The target is a nuclear transport factor 2 family protein from the Bacteroidota/Chlorobiota group.

Target sequence: MQIDNLKIAQQYYEGWETSNKELLNVSPELKFTSPDGNFSGAKDFFDQCWQFSGVKFQNKIFLSGGENVCVKYNFPLPDGTAKPMVEWLTVKEGTITEIQVFYDKN

Starting nanobody, numbered sequentially along the chain: QVQLQESGGGLVQAGGSLRLSCTVSGRSLRFSVLGWFRQAAGKGREFVAAMIAFLDKTYHTDSVKGRFTISKDSAKNTMYLQMNSLKPEDTAVYYCAHIRYSDDLPDEEMALNWGQGTQVTVSS

All structures and binding effects described here are computed, and none is measured.

Judged against the starting design, the binder replacements D56S/Y101S confer greatly diminished predicted binding. Y101 in CDR3 lies against target F52, V55 and F75 and hydrogen bonds to the backbones of target Q51 and P76, while D56 in CDR2 only grazes target K105. The variant cannot be placed reliably on the target. Loss of the aromatic ring is the likelier cause, though neither replacement is tested alone.

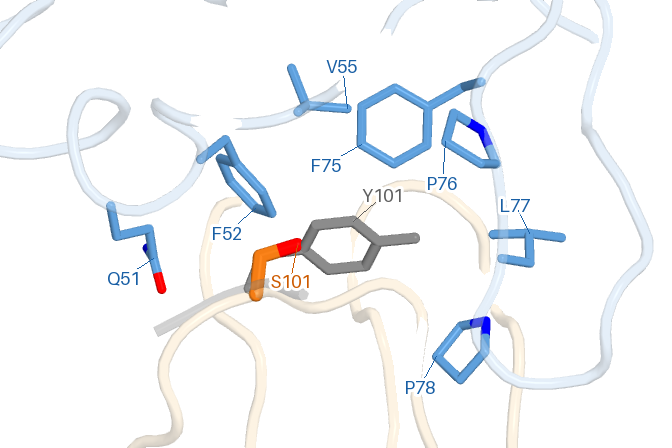
Y101S beside target Q51, F52, V55, F75 and P76, with the old side chain in gray, the new one in orange and target residues in blue. The close-ups each come from a single predicted structure, whose polar contacts are dashed; only those that persist from model to model count as bonds in the text.

S32A/R100K is likely beneficial for binding relative to the starting design. In CDR3, R100 only brushes target Q51 and S53, whereas K100 hydrogen bonds to the side chain and backbone of S53. Position 32 in CDR1 stays marginal, and binder R27 gains a hydrogen bond to target Q48. The shorter lysine may suit the reach to S53, but its effect is not isolated. Both replacements are carried forward.

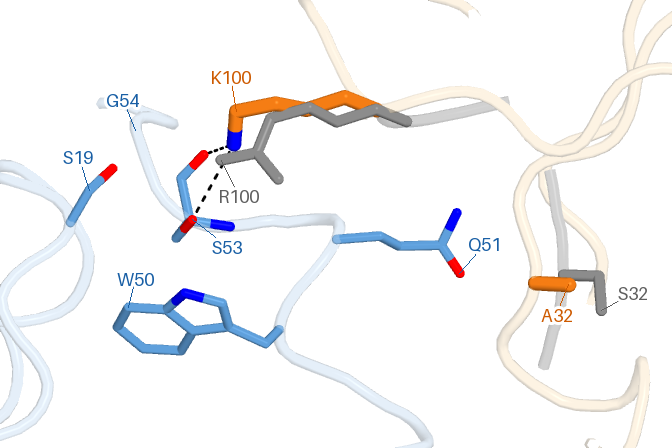
R100K and S32A near target Q51, S53 and G54.

Our model suggests that P106S enhances recognition of the target over the best design so far, and it is kept. Neither residue at this CDR3 position holds a target contact, so any benefit is presumably indirect, perhaps through a less constrained loop. Elsewhere, binder S28, I52 and Y59 gain contacts with target Q48, P78 and D79, respectively, while binder L55 and D103 lose theirs with target F75 and P76.

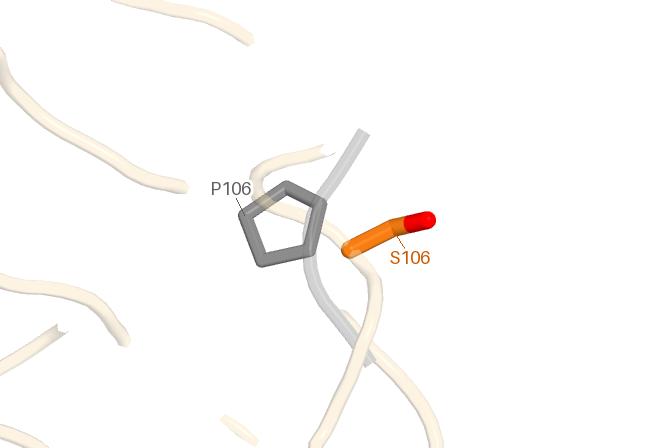
P106S, with no target residue close enough to show.

Judged against the best design so far, I52F/L105G confers greatly diminished predicted binding. Both original residues, in CDR2 and CDR3 respectively, rest against target P78. The phenylalanine keeps that contact and adds target L77, but the glycine offers no side chain, and binder F54 loses target M85. The cost could come from crowding at 52, lost nonpolar contact at 105, or both.

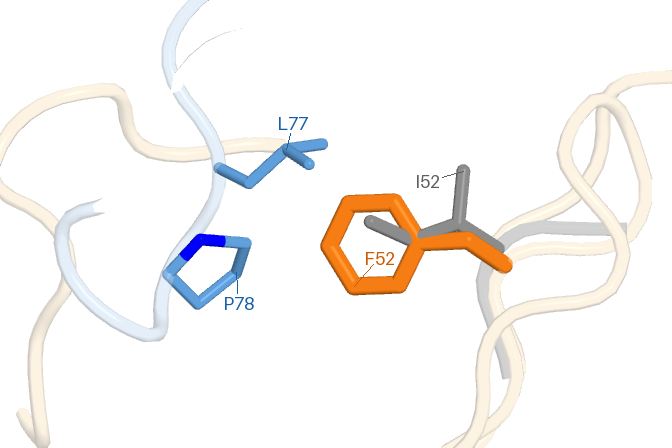
I52F beside target L77 and P78.

F31T/V33T/I52D/D56E is likely very detrimental to binding relative to the best design so far. In CDR1, F31 covers target S34, D36, G37 and F39, and V33 meets target Q51 and F52. The threonines give up this packing, although T31 hydrogen bonds to target Q48 and Q51. In CDR2, D52 leaves target P78, and E56 lacks the salt bridge D56 makes with target K105. New polar contacts appear not to repay these combined losses.

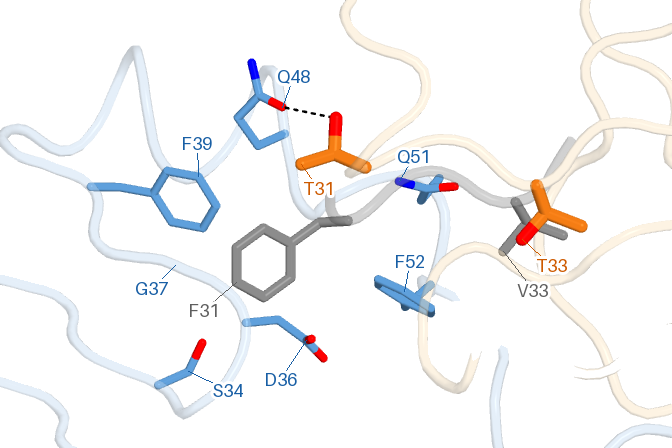
F31T and V33T with target S34, D36, G37, F39, Q48, Q51 and F52.

Our model suggests that L55E hinders recognition compared with the best design so far. L55 in CDR2 sits against target K83, M85 and Y103. Glutamate forms a salt bridge with K83 and reaches target L77, but abandons M85 and Y103. This patch seems to reward nonpolar coverage more than charge pairing.

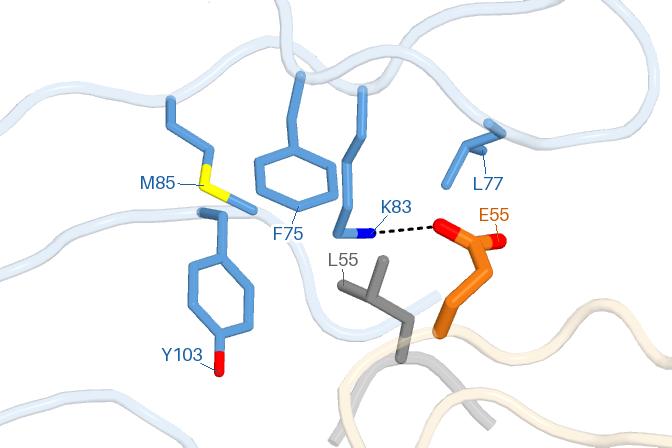
L55E among target L77, K83, M85 and Y103.

Against the best design so far, F31H/Y59Q/L105R/L112I confers much weaker computed binding. The more polar H31 retains target D36 and F39 but loses S34 and G37. Q59 in CDR2 keeps target P78 without D79, R105 lets go of P78, and position 112 in CDR3 remains peripheral. Thinner packing at several sites plausibly adds up.

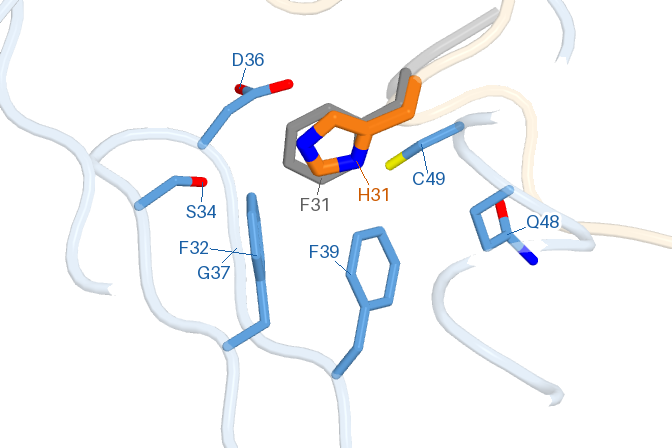
F31H near target S34, D36, G37 and F39.

E108P is likely neutral for binding relative to the best design so far, and the variant is not adopted. Neither glutamate nor proline at this CDR3 position engages the target. The backbone of binder S28 loses its hydrogen bond to target Q48 at no evident cost.

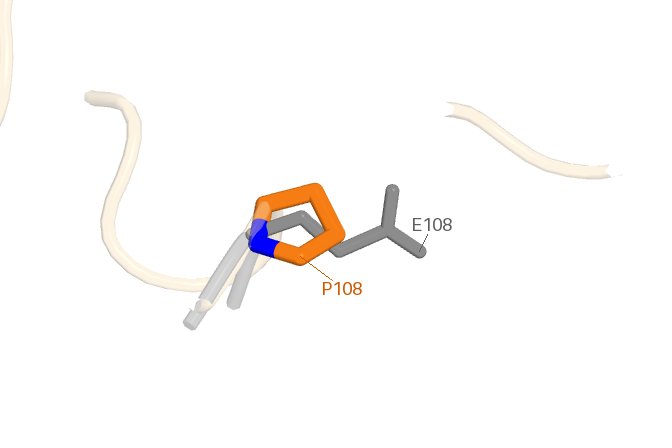
E108P, with no target residue within drawing range.

Our model suggests that F31Y/L55F hinders recognition relative to the best design so far. Y31 adds hydrogen bonds to the backbone of target D36 and G37, and F55 adds target F75 and L77 to the leucine's contacts. However, position 31 loses target S34, and binder F54 loses target M85. The larger side chains may disturb neighboring packing even as they make contacts of their own.

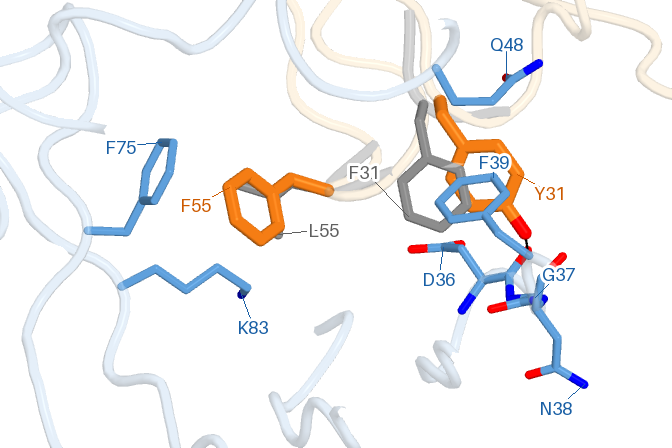
F31Y and L55F with target D36, G37, F39, F75 and K83.

Judged against the best design so far, E109S confers essentially no change in predicted binding and is not kept. This CDR3 position has no persistent target contact with either side chain, which suggests that its charge matters little to the interface.

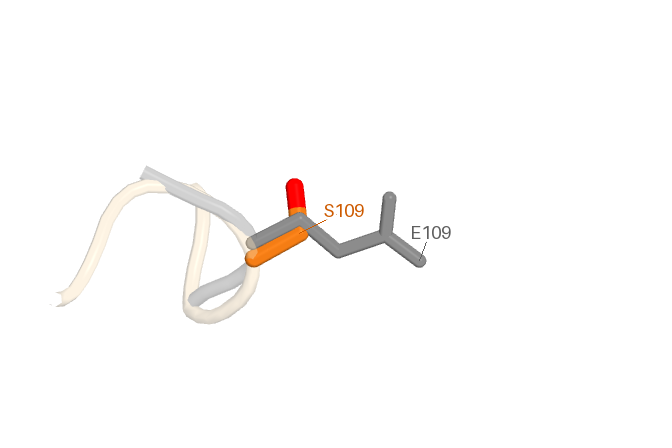
E109S, with no target residue near enough to draw.

F31S/L55Y/H98Y/Y101L is likely highly detrimental to binding relative to the best design so far. The original contacts of all these residues disappear, including the hydrogen bond from H98 in CDR3 to target Q51. The nanobody adopts a different pose, with Y55 on target F102, L101 on target V86 and S31 skimming target D104. Changing all three loops together apparently removes too much of what sets its orientation.

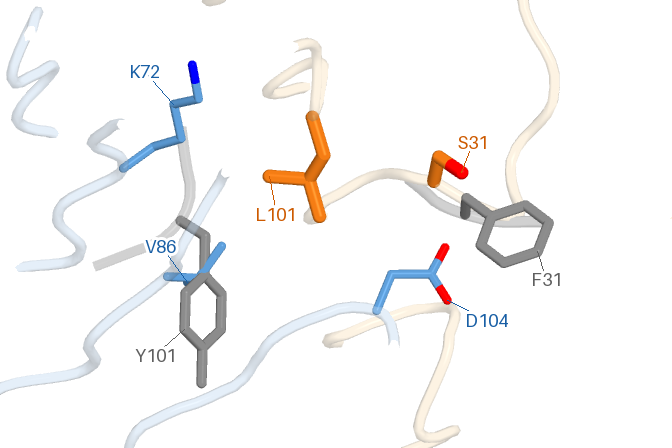
Y101L and F31S near target K72, V86 and D104, with the old binder laid onto the new pose.

Our model suggests that F31G/I99L hinders recognition compared with the best design so far. G31 makes a backbone hydrogen bond to target Q51 but cannot cover target S34, D36, G37 and F39 as phenylalanine does. Position 99 in CDR3 only grazes Q51 either way, so the missing ring is the more plausible cause.

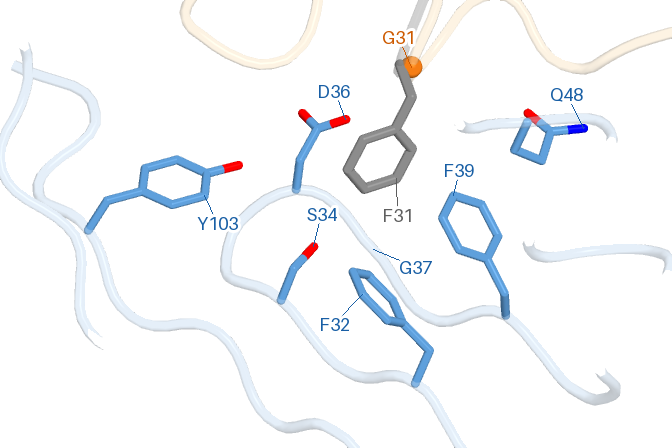
F31G beside target S34, D36, G37 and F39.

Judged against the best design so far, R30K/A53V/D103L/E108P confers improved predicted binding, and all four replacements are carried forward. In CDR3, D103 scarcely reaches target P78, whereas L103 settles against target P76 and L77, a nonpolar surface suited to leucine. K30 in CDR1 stays marginal near target D36, and V53 in CDR2 and P108 hold no target contact. Binder I52 shifts from target P78 to F52. D103L offers the clearest explanation, but no variant isolates it.

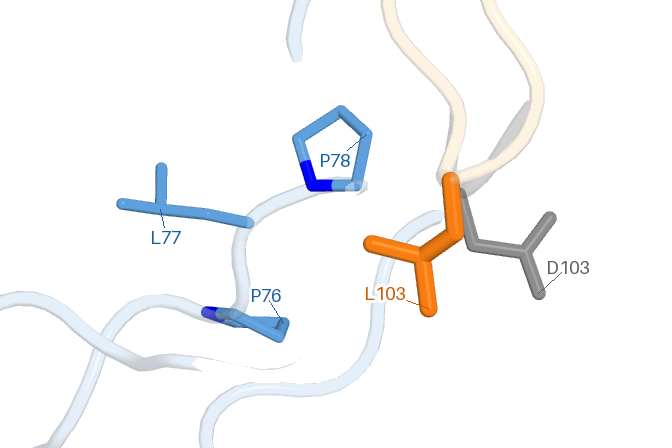
D103L beside target P76, L77 and P78.

F31V/K57L/Y59K/Y101G is likely very detrimental to binding relative to the best design so far. It strips away the aromatic rings that meet the target around F39 (binder F31), P78 (binder Y59) and F52 and F75 (binder Y101), while K57 in CDR2 has little contact to lose. No dependable bound arrangement emerges, consistent with losing several anchors at once.

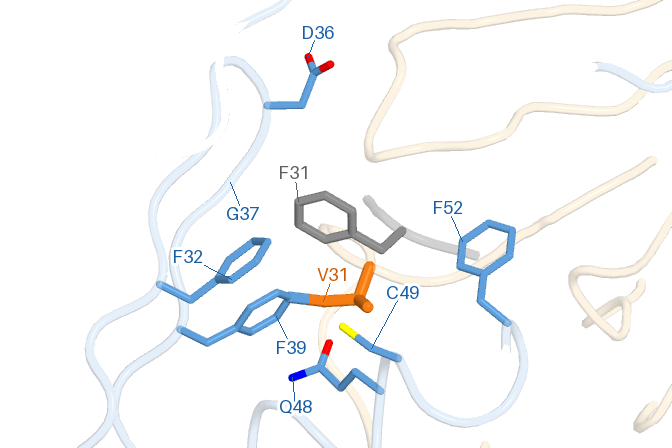
F31V near target D36, G37, F39 and Q48.

Our model suggests that L29I/K30R does not appreciably affect recognition, so the best design so far stands. Position 29 in CDR1 stays out of the interface. The restored R30 hydrogen bonds to the backbone of target D36, which lysine only brushes, yet brings no clear gain. Either basic residue seems acceptable here.

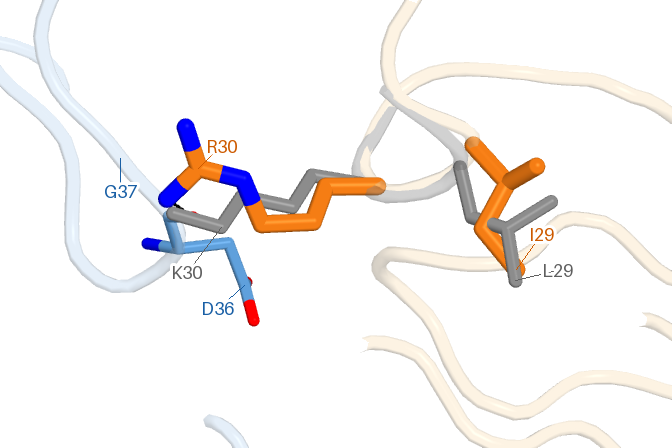
K30R and L29I near target D36 and G37.

Against the best design so far, R27K/S28G/Y101F/L103G confers sharply diminished predicted binding. In CDR1, K27 trades arginine's hydrogen bonds with target Q48 for a salt bridge with target D47, and the G28 backbone bonds to target Q48 and Q51. F101 keeps much of the tyrosine's packing but loses the hydrogen bonds to target Q51 and P76, while G103 gives up target P76 and L77. Any of these losses could contribute.

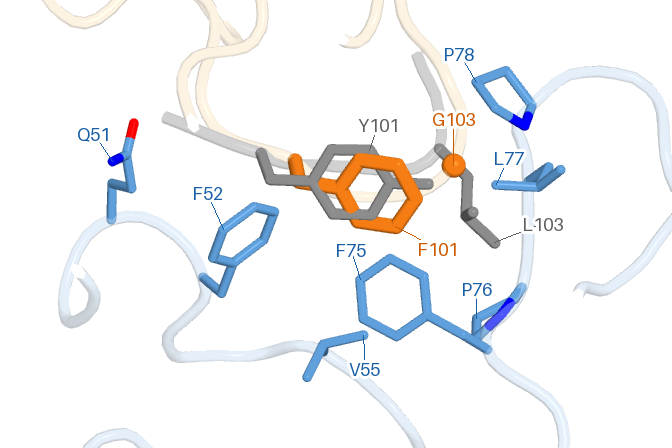
Y101F and L103G with target Q51, F52, F75, P76, L77 and P78.

L55Y is likely detrimental to binding relative to the best design so far. Tyrosine keeps target K83 and gains target F75, L77 and M85, but leaves target Y103. Binder F54 also loses M85, as it does in the variant containing L55F, suggesting that a ring at 55 competes with its neighbor for space.

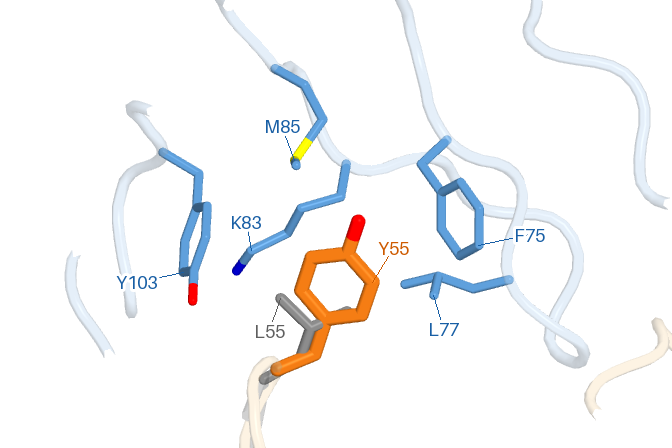
L55Y among target F75, L77, K83, M85 and Y103.

Our model suggests that S28G/F54L/K57D/Y101F severely hinders recognition compared with the best design so far. F54 in CDR2 spans target D36, F52, M85 and Y103, of which leucine retains only D36. F101 keeps its packing and the backbone bond to target Q51 but, lacking the hydroxyl, loses the bond to target P76. Positions 28 and 57 have little contact before or after, though binder R27 moves from target Q48 to D47, close to the like-charged target K43. These effects cannot be separated.

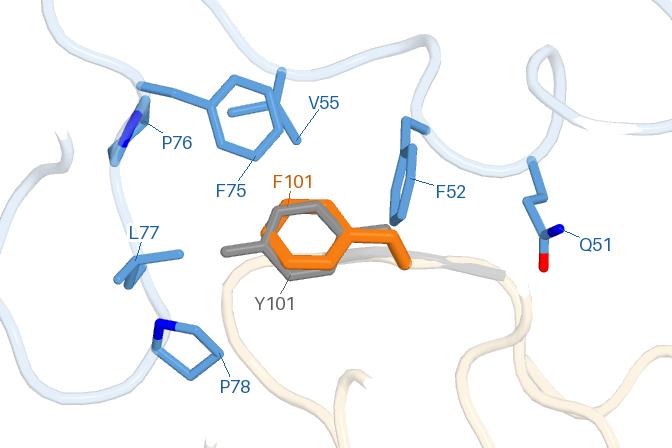
Y101F beside target Q51, F52, V55, F75 and P76.

The best design overall carries R30K/S32A/A53V/R100K/D103L/P106S/E108P. It is predicted to bind far better than the starting nanobody, with a confidently modelled interface.

Final sequence: QVQLQESGGGLVQAGGSLRLSCTVSGRSLKFAVLGWFRQAAGKGREFVAAMIVFLDKTYHTDSVKGRFTISKDSAKNTMYLQMNSLKPEDTAVYYCAHIKYSLDLSDPEMALNWGQGTQVTVSS

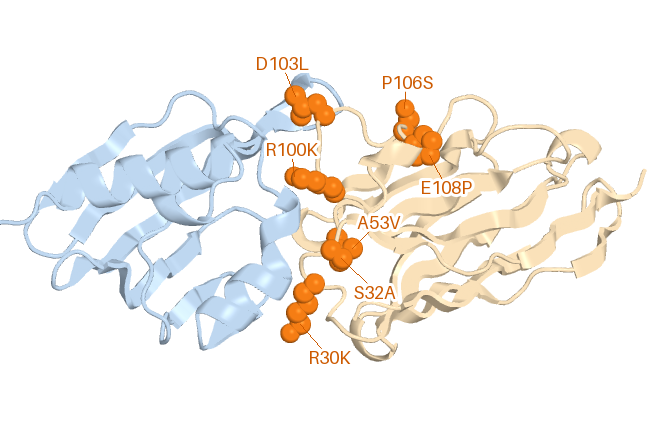
The final complex, with the target in pale blue, the binder in pale orange and side chains that differ from the start as orange spheres.

The predictions favor an aromatic anchor in each binder loop: F31 over target D36, G37 and F39; F54 among target D36, F52, M85 and Y103; and Y101 against target F52, V55, F75 and P78, with a hydrogen bond to the P76 backbone. Every variant that alters one of them fares worse, although each also carries other replacements. Around these anchors, they favor medium-sized nonpolar side chains: binder V33 and I52 on target F52, L55 on target K83 and Y103, and L103 and L105 along target P76 to P78, with binder Y59 extending the cover to D79. The favored polar contacts run from binder R27 to target Q48, H98 to target Q51 and K100 to target S53, with the binder backbone also holding Q51.

The predictions argue against shrinking the anchors, putting glutamate or an aromatic ring at binder position 55, or trading nonpolar packing for an extra salt bridge or hydrogen bond. Binder positions 29, 30, 108 and 109 appear tolerant of the replacements tried, and the computed gains come from variants that leave the anchors intact while adjusting their surroundings, including serine for proline at 106.